# Antibody replacements against bleomycin resistance protein

The target is bleomycin resistance protein from Bacteroidota: MLTDIHPKLPMRDKAATKAYYVDQLGFSLFGSADYAGYLMVGLDQIQIHFFEYADLDPLENYGQVYIRTNAIDELYQSFLDRNIPIHPNAPLETKPWGQREFSVLDPDSNLLTFGQGS

The starting antibody Fv, with each chain numbered sequentially: VH: EVQLVESGGGVVQPGGSLRLSCAASGFTFSDSNMHWVRQAPGKGLEWVSVIYYDGRVKYYADSVKGRFSISRDDSKNSLYLQMNSLRTEDTALYYCAKEGLYKSPKTGQWYWFIDVWGQGTTVTVSS VL: QSVLTQPPSASGTPGQRVTISCSGSSSNVWILFVNWYQQLPGTAPKLLIYSNNKRPSGVPDRFSGSKSGTSASLAISGLQSEDEADYYCAAEDINGREVFGGGTKLTVL

This is the structural model for those sequences.
Amino acid sequence: MLTDIHPKLPMRDKAATKAYYVDQLGFSLFGSADYAGYLMVGLDQIQIHFFEYADLDPLENYGQVYIRTNAIDELYQSFLDRNIPIHPNAPLETKPWGQREFSVLDPDSNLLTFGQGS
Amino acid sequence: EVQLVESGGGVVQPGGSLRLSCAASGFTFSDSNMHWVRQAPGKGLEWVSVIYYDGRVKYYADSVKGRFSISRDDSKNSLYLQMNSLRTEDTALYYCAKEGLYKSPKTGQWYWFIDVWGQGTTVTVSS
Amino acid sequence: QSVLTQPPSASGTPGQRVTISCSGSSSNVWILFVNWYQQLPGTAPKLLIYSNNKRPSGVPDRFSGSKSGTSASLAISGLQSEDEADYYCAAEDINGREVFGGGTKLTVL
């Protein structure tokens, strides 16, 4: 029936979003076609899509995803080693409900939270 | 009342080392990200380094990376900057600074900024 | 490049409105929000404007900020002699580093 879900997040500038996700985070471009105003990236088992919204105010952006991982400590260290900015209020912590989480912001203030059950 | 008091500045020769300290009071130090910012005589502000409240996440300006090391001791409410292999261009007034946070009521997302500055401690690197 | 550009100086007479610009590089993506700092002669900087346009307690409403794309502006209306200071914009770059503009020396004539 249903097979997958791919979040669609806003971006102001496709080149800047591509640089962040591909060059910094290590995602790959997904798909064979280059569509104007649209970007698709993948890493491991997940995909994220982006639609162009040039007038977005990043301080009013609600865009968020929660990304589960089975290796959060290795992922976190890899982000630190690559100088990927960690959200100032979301370094890796164990939350009261047992999840270990950290977050980053992309160029448009979309929030990516990475989590693993402890 | 938030207070930040820097110390440990002085005169050193090129290649020397200094350790700066910052004593913090009037806020919960262990919840705050902390910065060093410097200002060379007659020049503008230059950000040097940040350490997050977890004590693990650290970033440095390219001009000091590999030579300077930021650290904190939450039990003493103290921030430190270890400066090694000093150069004449490191001559500056060094400020300790506290990061502030504001939560957007609309989106729940956080803003951050440098909130409170100390008075600074002078480092002079000369032959 | 990736630095914030400010005019090195600005001037006005008492009662005038003065604006100070702050421009990022050609990309508007790495600047999420801009903060402004005032440095009076011989003193430490202080926060003047945060998150583009918000004033901390104690800052008069004649100071205002705005941002559009990679460009930001500090406006000072009703200029007073005590406003003579250096003004710095700041933002975080794409690598998580804080970046200050070169500063603008404001002279009140």

All structures and binding outcomes here are computed predictions, with no experiment behind them.

## Heavy Y59W and light V29H

What happens to binding with heavy Y59W and light V29H? Predicted binding decreases sharply, so the starting design stays.

Heavy Y59, in CDR-H2, hydrogen bonds to the target backbone at I84 and I86. Tryptophan only rests against target N83 and I84, and heavy V57 loses target L80. In CDR-L1, light H29 keeps valine's contact with target D13, adds A16 and makes a backbone hydrogen bond to R12. The heavy-chain losses plausibly outweigh these gains.

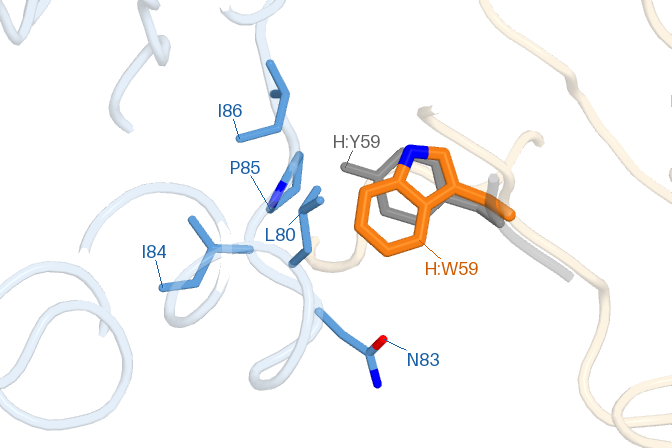
Heavy Y59W beside target N83, I84 and I86, with the old side chain gray, the new one orange and target residues blue. The close-ups each come from a single predicted structure, whose polar contacts are dashed; the text counts only contacts that most of the models share.

## Heavy W110R and Y111N

Are heavy W110R and Y111N positive, negative or null for affinity? Strongly negative, the prediction says, and neither is kept.

In CDR-H3, heavy W110 lies against target H87 and N89, and heavy Y111 against target L59. The mutant cannot be placed reliably on the target. Trading broad rings for polar side chains probably removes useful packing, though either replacement could be responsible.

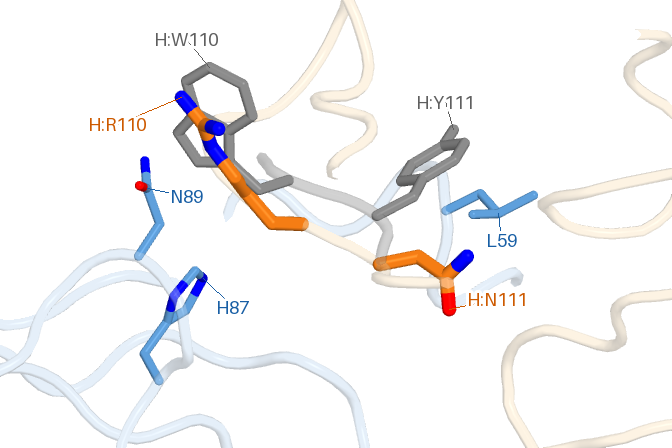
Heavy W110R and Y111N with target L59, H87 and N89.

## Heavy D54H and light I94G

Do heavy D54H and light I94G reduce affinity? Yes, modelled affinity falls steeply, and both are dropped.

Heavy D54 in CDR-H2 touches target P91, while light I94 in CDR-L3 only grazes target Y20, Q24 and P85. No dependable binding arrangement emerges for the mutant, and these modest contacts do not explain so large a loss.

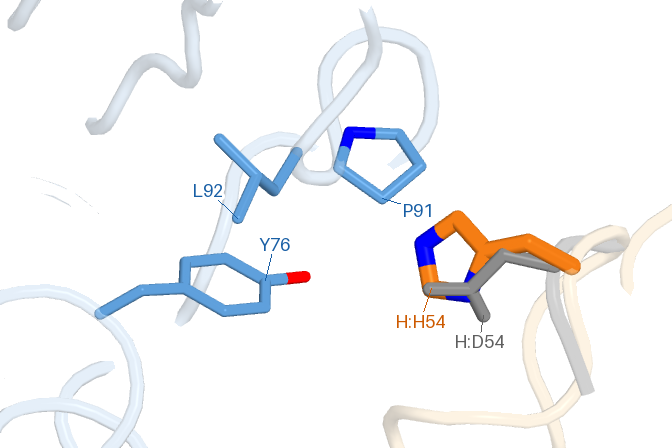
Heavy D54H, laid onto the earlier design's pose, near target Y76, P91 and L92.

## Heavy N33Y and light G96S

Can heavy N33Y with light G96S be regarded as beneficial? No, the pair is predicted to be highly detrimental and is discarded.

Heavy N33 in CDR-H1 hydrogen bonds to the backbone of target P88, and light G96 in CDR-L3 brushes target P85. The mutant's placement is uncertain. Tyrosine may be too long to reproduce asparagine's bond, but losing glycine's flexibility could also matter.

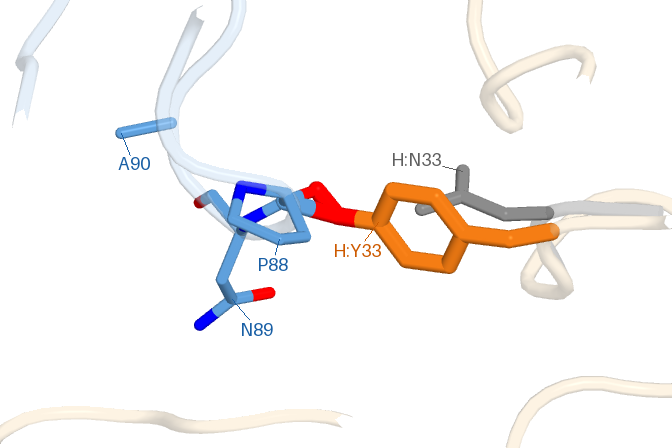
Heavy N33Y beside target P88, N89 and A90.

## Heavy K106R

Is the heavy K106R mutant worse at binding than the best design so far? No, they are predicted to be comparable, and lysine stays.

At this CDR-H3 position, arginine preserves the salt bridge to target E60 and the backbone hydrogen bond to target Y62, but loses lysine's close packing with both. That suggests the precise shape of this positive side chain matters little.

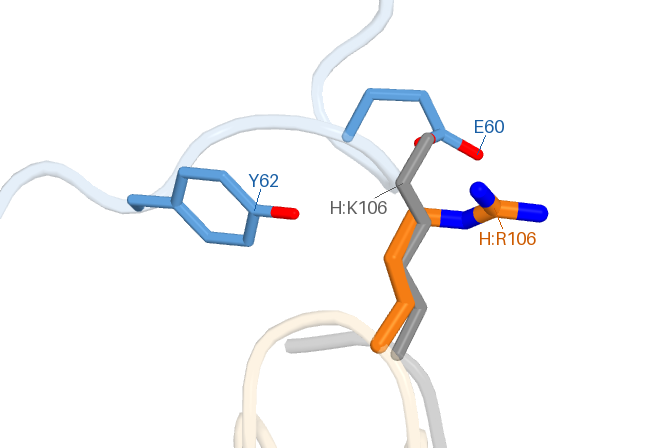
Heavy K106R with target E60 and Y62.

## Heavy Y59F

What does heavy Y59F alone do to binding? Computed binding decreases greatly, so tyrosine remains.

Phenylalanine keeps the ring but lacks the hydroxyl that bonds to the target backbone at I84 and I86, and the mutant finds no convincing fit. Since the tryptophan mutant also loses those bonds, the likely lesson is that an aromatic ring is insufficient without a well-placed hydroxyl.

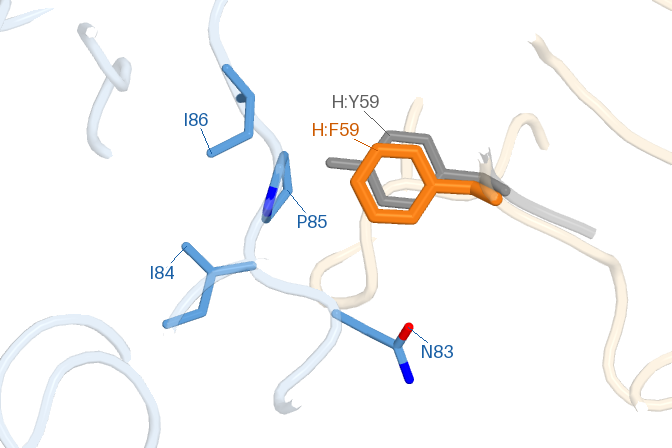
Heavy Y59F beside target I84, P85 and I86.

## Heavy Y53K and light I94T

How do heavy Y53K and light I94T rate for affinity: positive, negative or null? Positive, by prediction, and this mutant becomes the best design so far.

In CDR-H2, heavy Y53 touches target P91 and hydrogen bonds to target E93. Lysine, with its long hydrocarbon stem, still meets P91 but bonds to target N89 instead. Light T94 skims target Q24 and P85, much as isoleucine does. The new bonding partner may suit the loop better, but neither replacement can take sole credit.

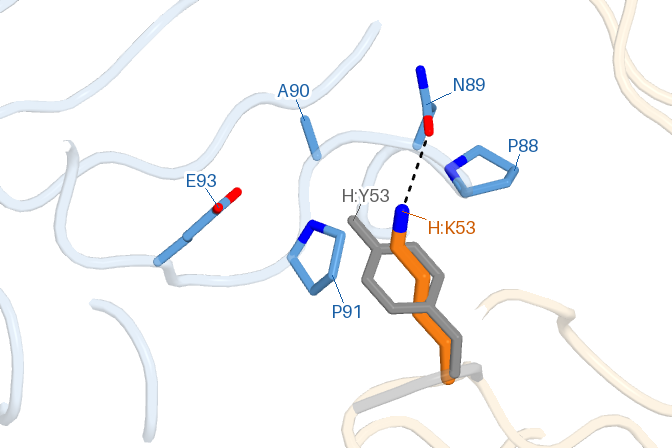
Heavy Y53K with target N89, P91 and E93.

## Heavy R56S and W112F

Do heavy R56S and W112F lower affinity? Yes, predicted affinity decreases, and neither is carried forward.

In the best design so far, heavy R56 of CDR-H2 lies along target Y76 and hydrogen bonds to Q77, whereas serine hardly reaches Y76. Heavy W112 of CDR-H3 covers target H87, P88 and L105, whereas phenylalanine retains only P88. Heavy D54 also loses a hydrogen bond to target Y76, although heavy Y111 gains one to the backbone of target P58. Both smaller side chains seem to sacrifice useful reach.

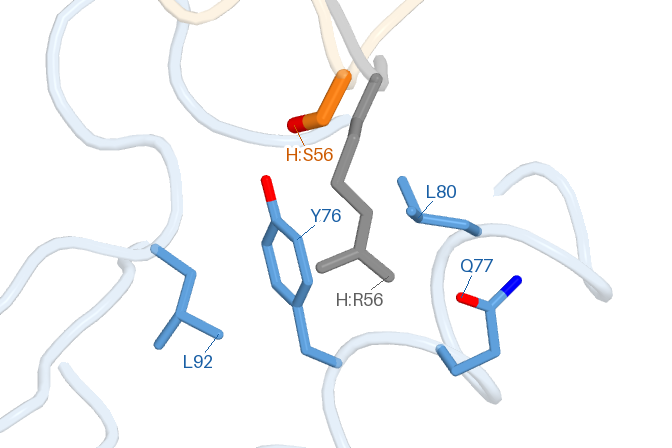
Heavy R56S near target Y76, Q77 and L80.

## Light E92W

Is light E92W beneficial for engaging the target? Yes, it is predicted to help, and it joins the best design so far.

Glutamate at this CDR-L3 position makes no lasting contact, while tryptophan settles against target P85. Aromatic faces pair well with proline rings, which may explain the gain. Other loops may contribute too: heavy K106 regains its backbone hydrogen bond to target Y62, heavy W110 forms one to target H87, and light L32 reaches target D108.

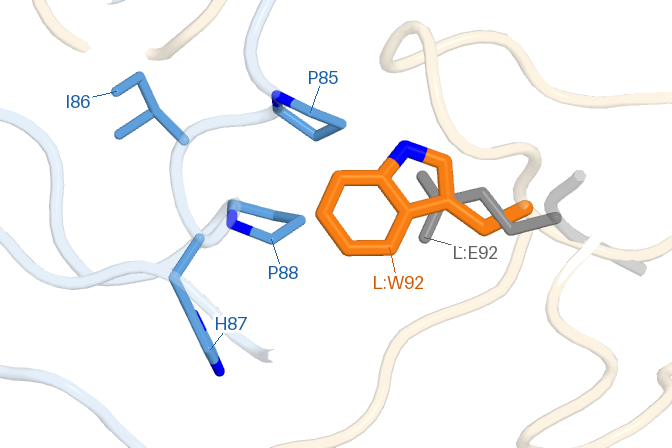
Light E92W beside target P85, H87 and P88.

## Heavy Y52V and V57T

Does the mutant with heavy Y52V and V57T bind worse than the best design so far? Yes, far worse in the prediction, so it is set aside.

Heavy Y52 in CDR-H2 hydrogen bonds to the backbone of target I86 and lies across I86, H87 and P88. Nearby, heavy V57 meets the hydrophobic target residues L80 and I86. The mutant has no trustworthy bound position. Valine lacks tyrosine's ring and hydroxyl, and threonine brings polarity to a greasy patch, so either could hurt.

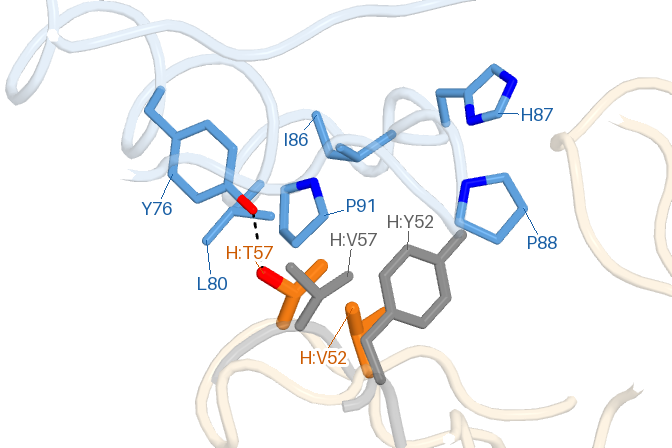
Heavy Y52V and V57T with target L80, I86, H87 and P88.

## Heavy Y111I and light N52L

Suppose heavy Y111I and light N52L go in together: what happens? Modelled binding decreases, and both are left behind.

Heavy Y111 presses against target L59, which isoleucine scarcely reaches. Light position 52, in CDR-L2, contacts that same leucine before and after. The backbone hydrogen bonds from heavy K106 to target Y62 and from heavy W110 to target H87 disappear, as does light L32's contact with target D108. The ring may help seat CDR-H3, though its effect is not isolated.

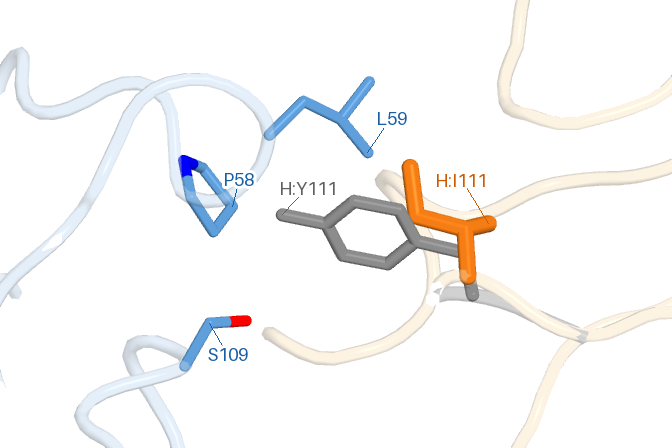
Heavy Y111I near target P58, L59 and S109.

## Heavy R56S and light L32P

Would you rate heavy R56S with light L32P as positive, negative or null? Negative for computed affinity, so the best design so far stands.

Serine again gives up arginine's bond to target Q77 and most of its contact with Y76. In CDR-L1, light L32 touches target P58, D108 and S109, while proline keeps only P58. Both mutants carrying heavy R56S fare worse, which casts suspicion on it without clearing its partners.

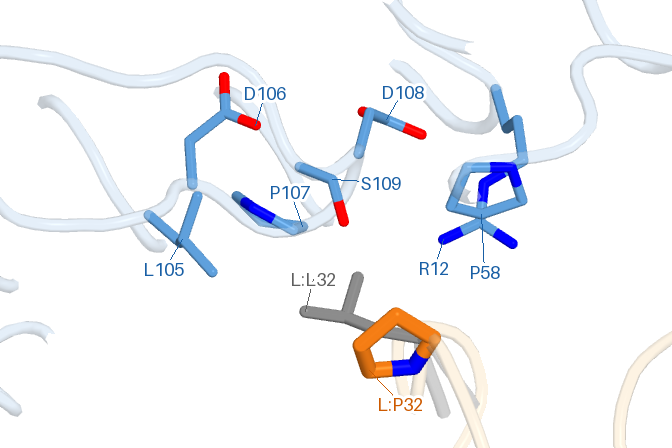
Light L32P with target P58, D108 and S109.

## Heavy D54Y and Y111F

Do heavy D54Y and Y111F reduce affinity? No, predicted affinity increases, and both enter the best design so far.

Heavy Y54 gives up aspartate's hydrogen bond to target Y76, keeps the contact with P91 and extends to E93. Heavy F111 still rests on target L59, suggesting that the hydroxyl is dispensable there. Heavy R56 gains target L80, while light L32 loses target S109. A broader surface and less negative charge near target E93 could explain the gain, but the replacements' shares cannot be separated.

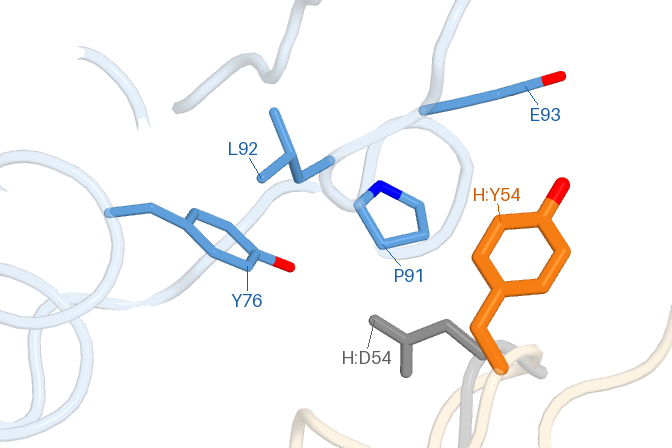
Heavy D54Y beside target Y76, P91 and E93.

## Light T94I

Can light T94I be counted as beneficial? No, it is inconsequential for predicted binding, and threonine stays.

Light T94 by now makes a backbone hydrogen bond to target Q24. Isoleucine only brushes target Q24 and P85, and light W92 loses a contact with target L105. Since restoring the original residue changes so little, heavy Y53K probably accounts for the earlier paired gain, although the surroundings have since changed.

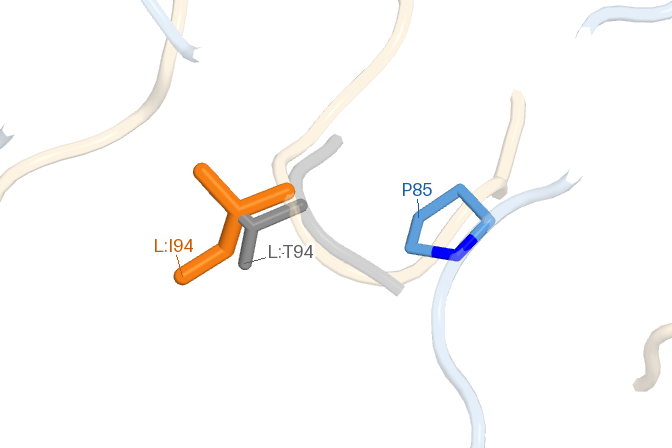
Light T94I near target P85.

## Heavy Y52N and light R97Q

Is the mutant with heavy Y52N and light R97Q worse than the best design so far? Yes, its predicted binding is much worse, and it is not kept.

Light R97 in CDR-L3 has no persistent target contact, whereas heavy Y52 spans target I86, H87 and P88 and bonds to the I86 backbone. As with valine there, the complex cannot be modelled with confidence. Losing tyrosine's reach and ring is the likelier cause, though neither replacement of it is tested alone.

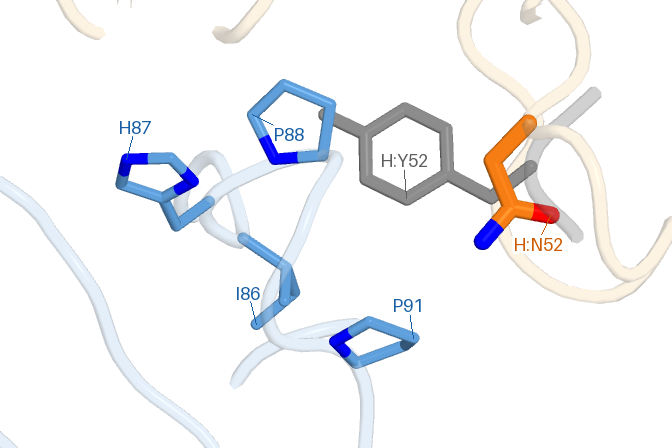
Heavy Y52N with target I86, H87 and P88.

## The resulting design

The overall best design carries heavy Y53K, D54Y and Y111F with light E92W and I94T. Its interface is modelled with confidence, and its predicted binding is far better than the starting design's.

Its sequence is: VH: EVQLVESGGGVVQPGGSLRLSCAASGFTFSDSNMHWVRQAPGKGLEWVSVIYKYGRVKYYADSVKGRFSISRDDSKNSLYLQMNSLRTEDTALYYCAKEGLYKSPKTGQWFWFIDVWGQGTTVTVSS VL: QSVLTQPPSASGTPGQRVTISCSGSSSNVWILFVNWYQQLPGTAPKLLIYSNNKRPSGVPDRFSGSKSGTSASLAISGLQSEDEADYYCAAWDTNGREVFGGGTKLTVL

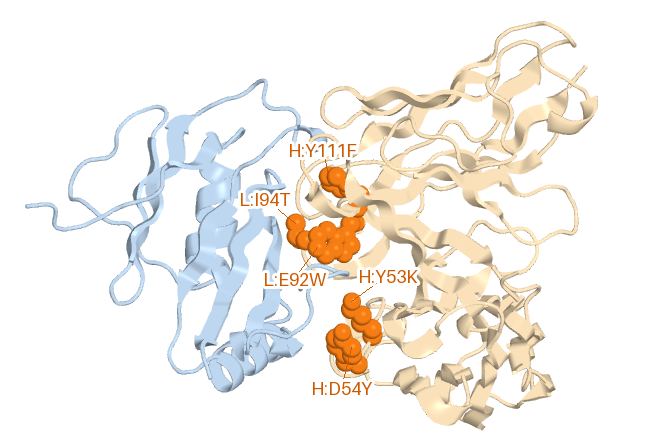
The whole final complex, with the target pale blue, the binder pale orange and side chains that differ from the start as orange spheres.

## What does this target want from a binder?

The predictions favor hydrogen bonds to the target backbone from I84 to P88, supplied by heavy Y59, Y52 and N33. The evidence is cleanest for the hydroxyl of heavy Y59. Around these bonds, they favor tryptophan at light 92 against target P85 and, judging from paired replacements, lysine at heavy 53 and tyrosine at heavy 54 against target P91. Long heavy R56 and hydrophobic heavy V57 appear to suit the target helix bearing Y76, Q77 and L80.

In CDR-H3, the favored designs keep heavy W110 and W112 around target H87 to N89, and an aromatic ring at heavy 111 against target L59. Either lysine or arginine serves at heavy 106 opposite target E60, and light 94 accepts threonine or isoleucine.

The predictions argue against disturbing the side chains that bond to the target backbone and, less certainly, against shortening heavy R56, shrinking the CDR-H3 ring systems or putting proline at light 32.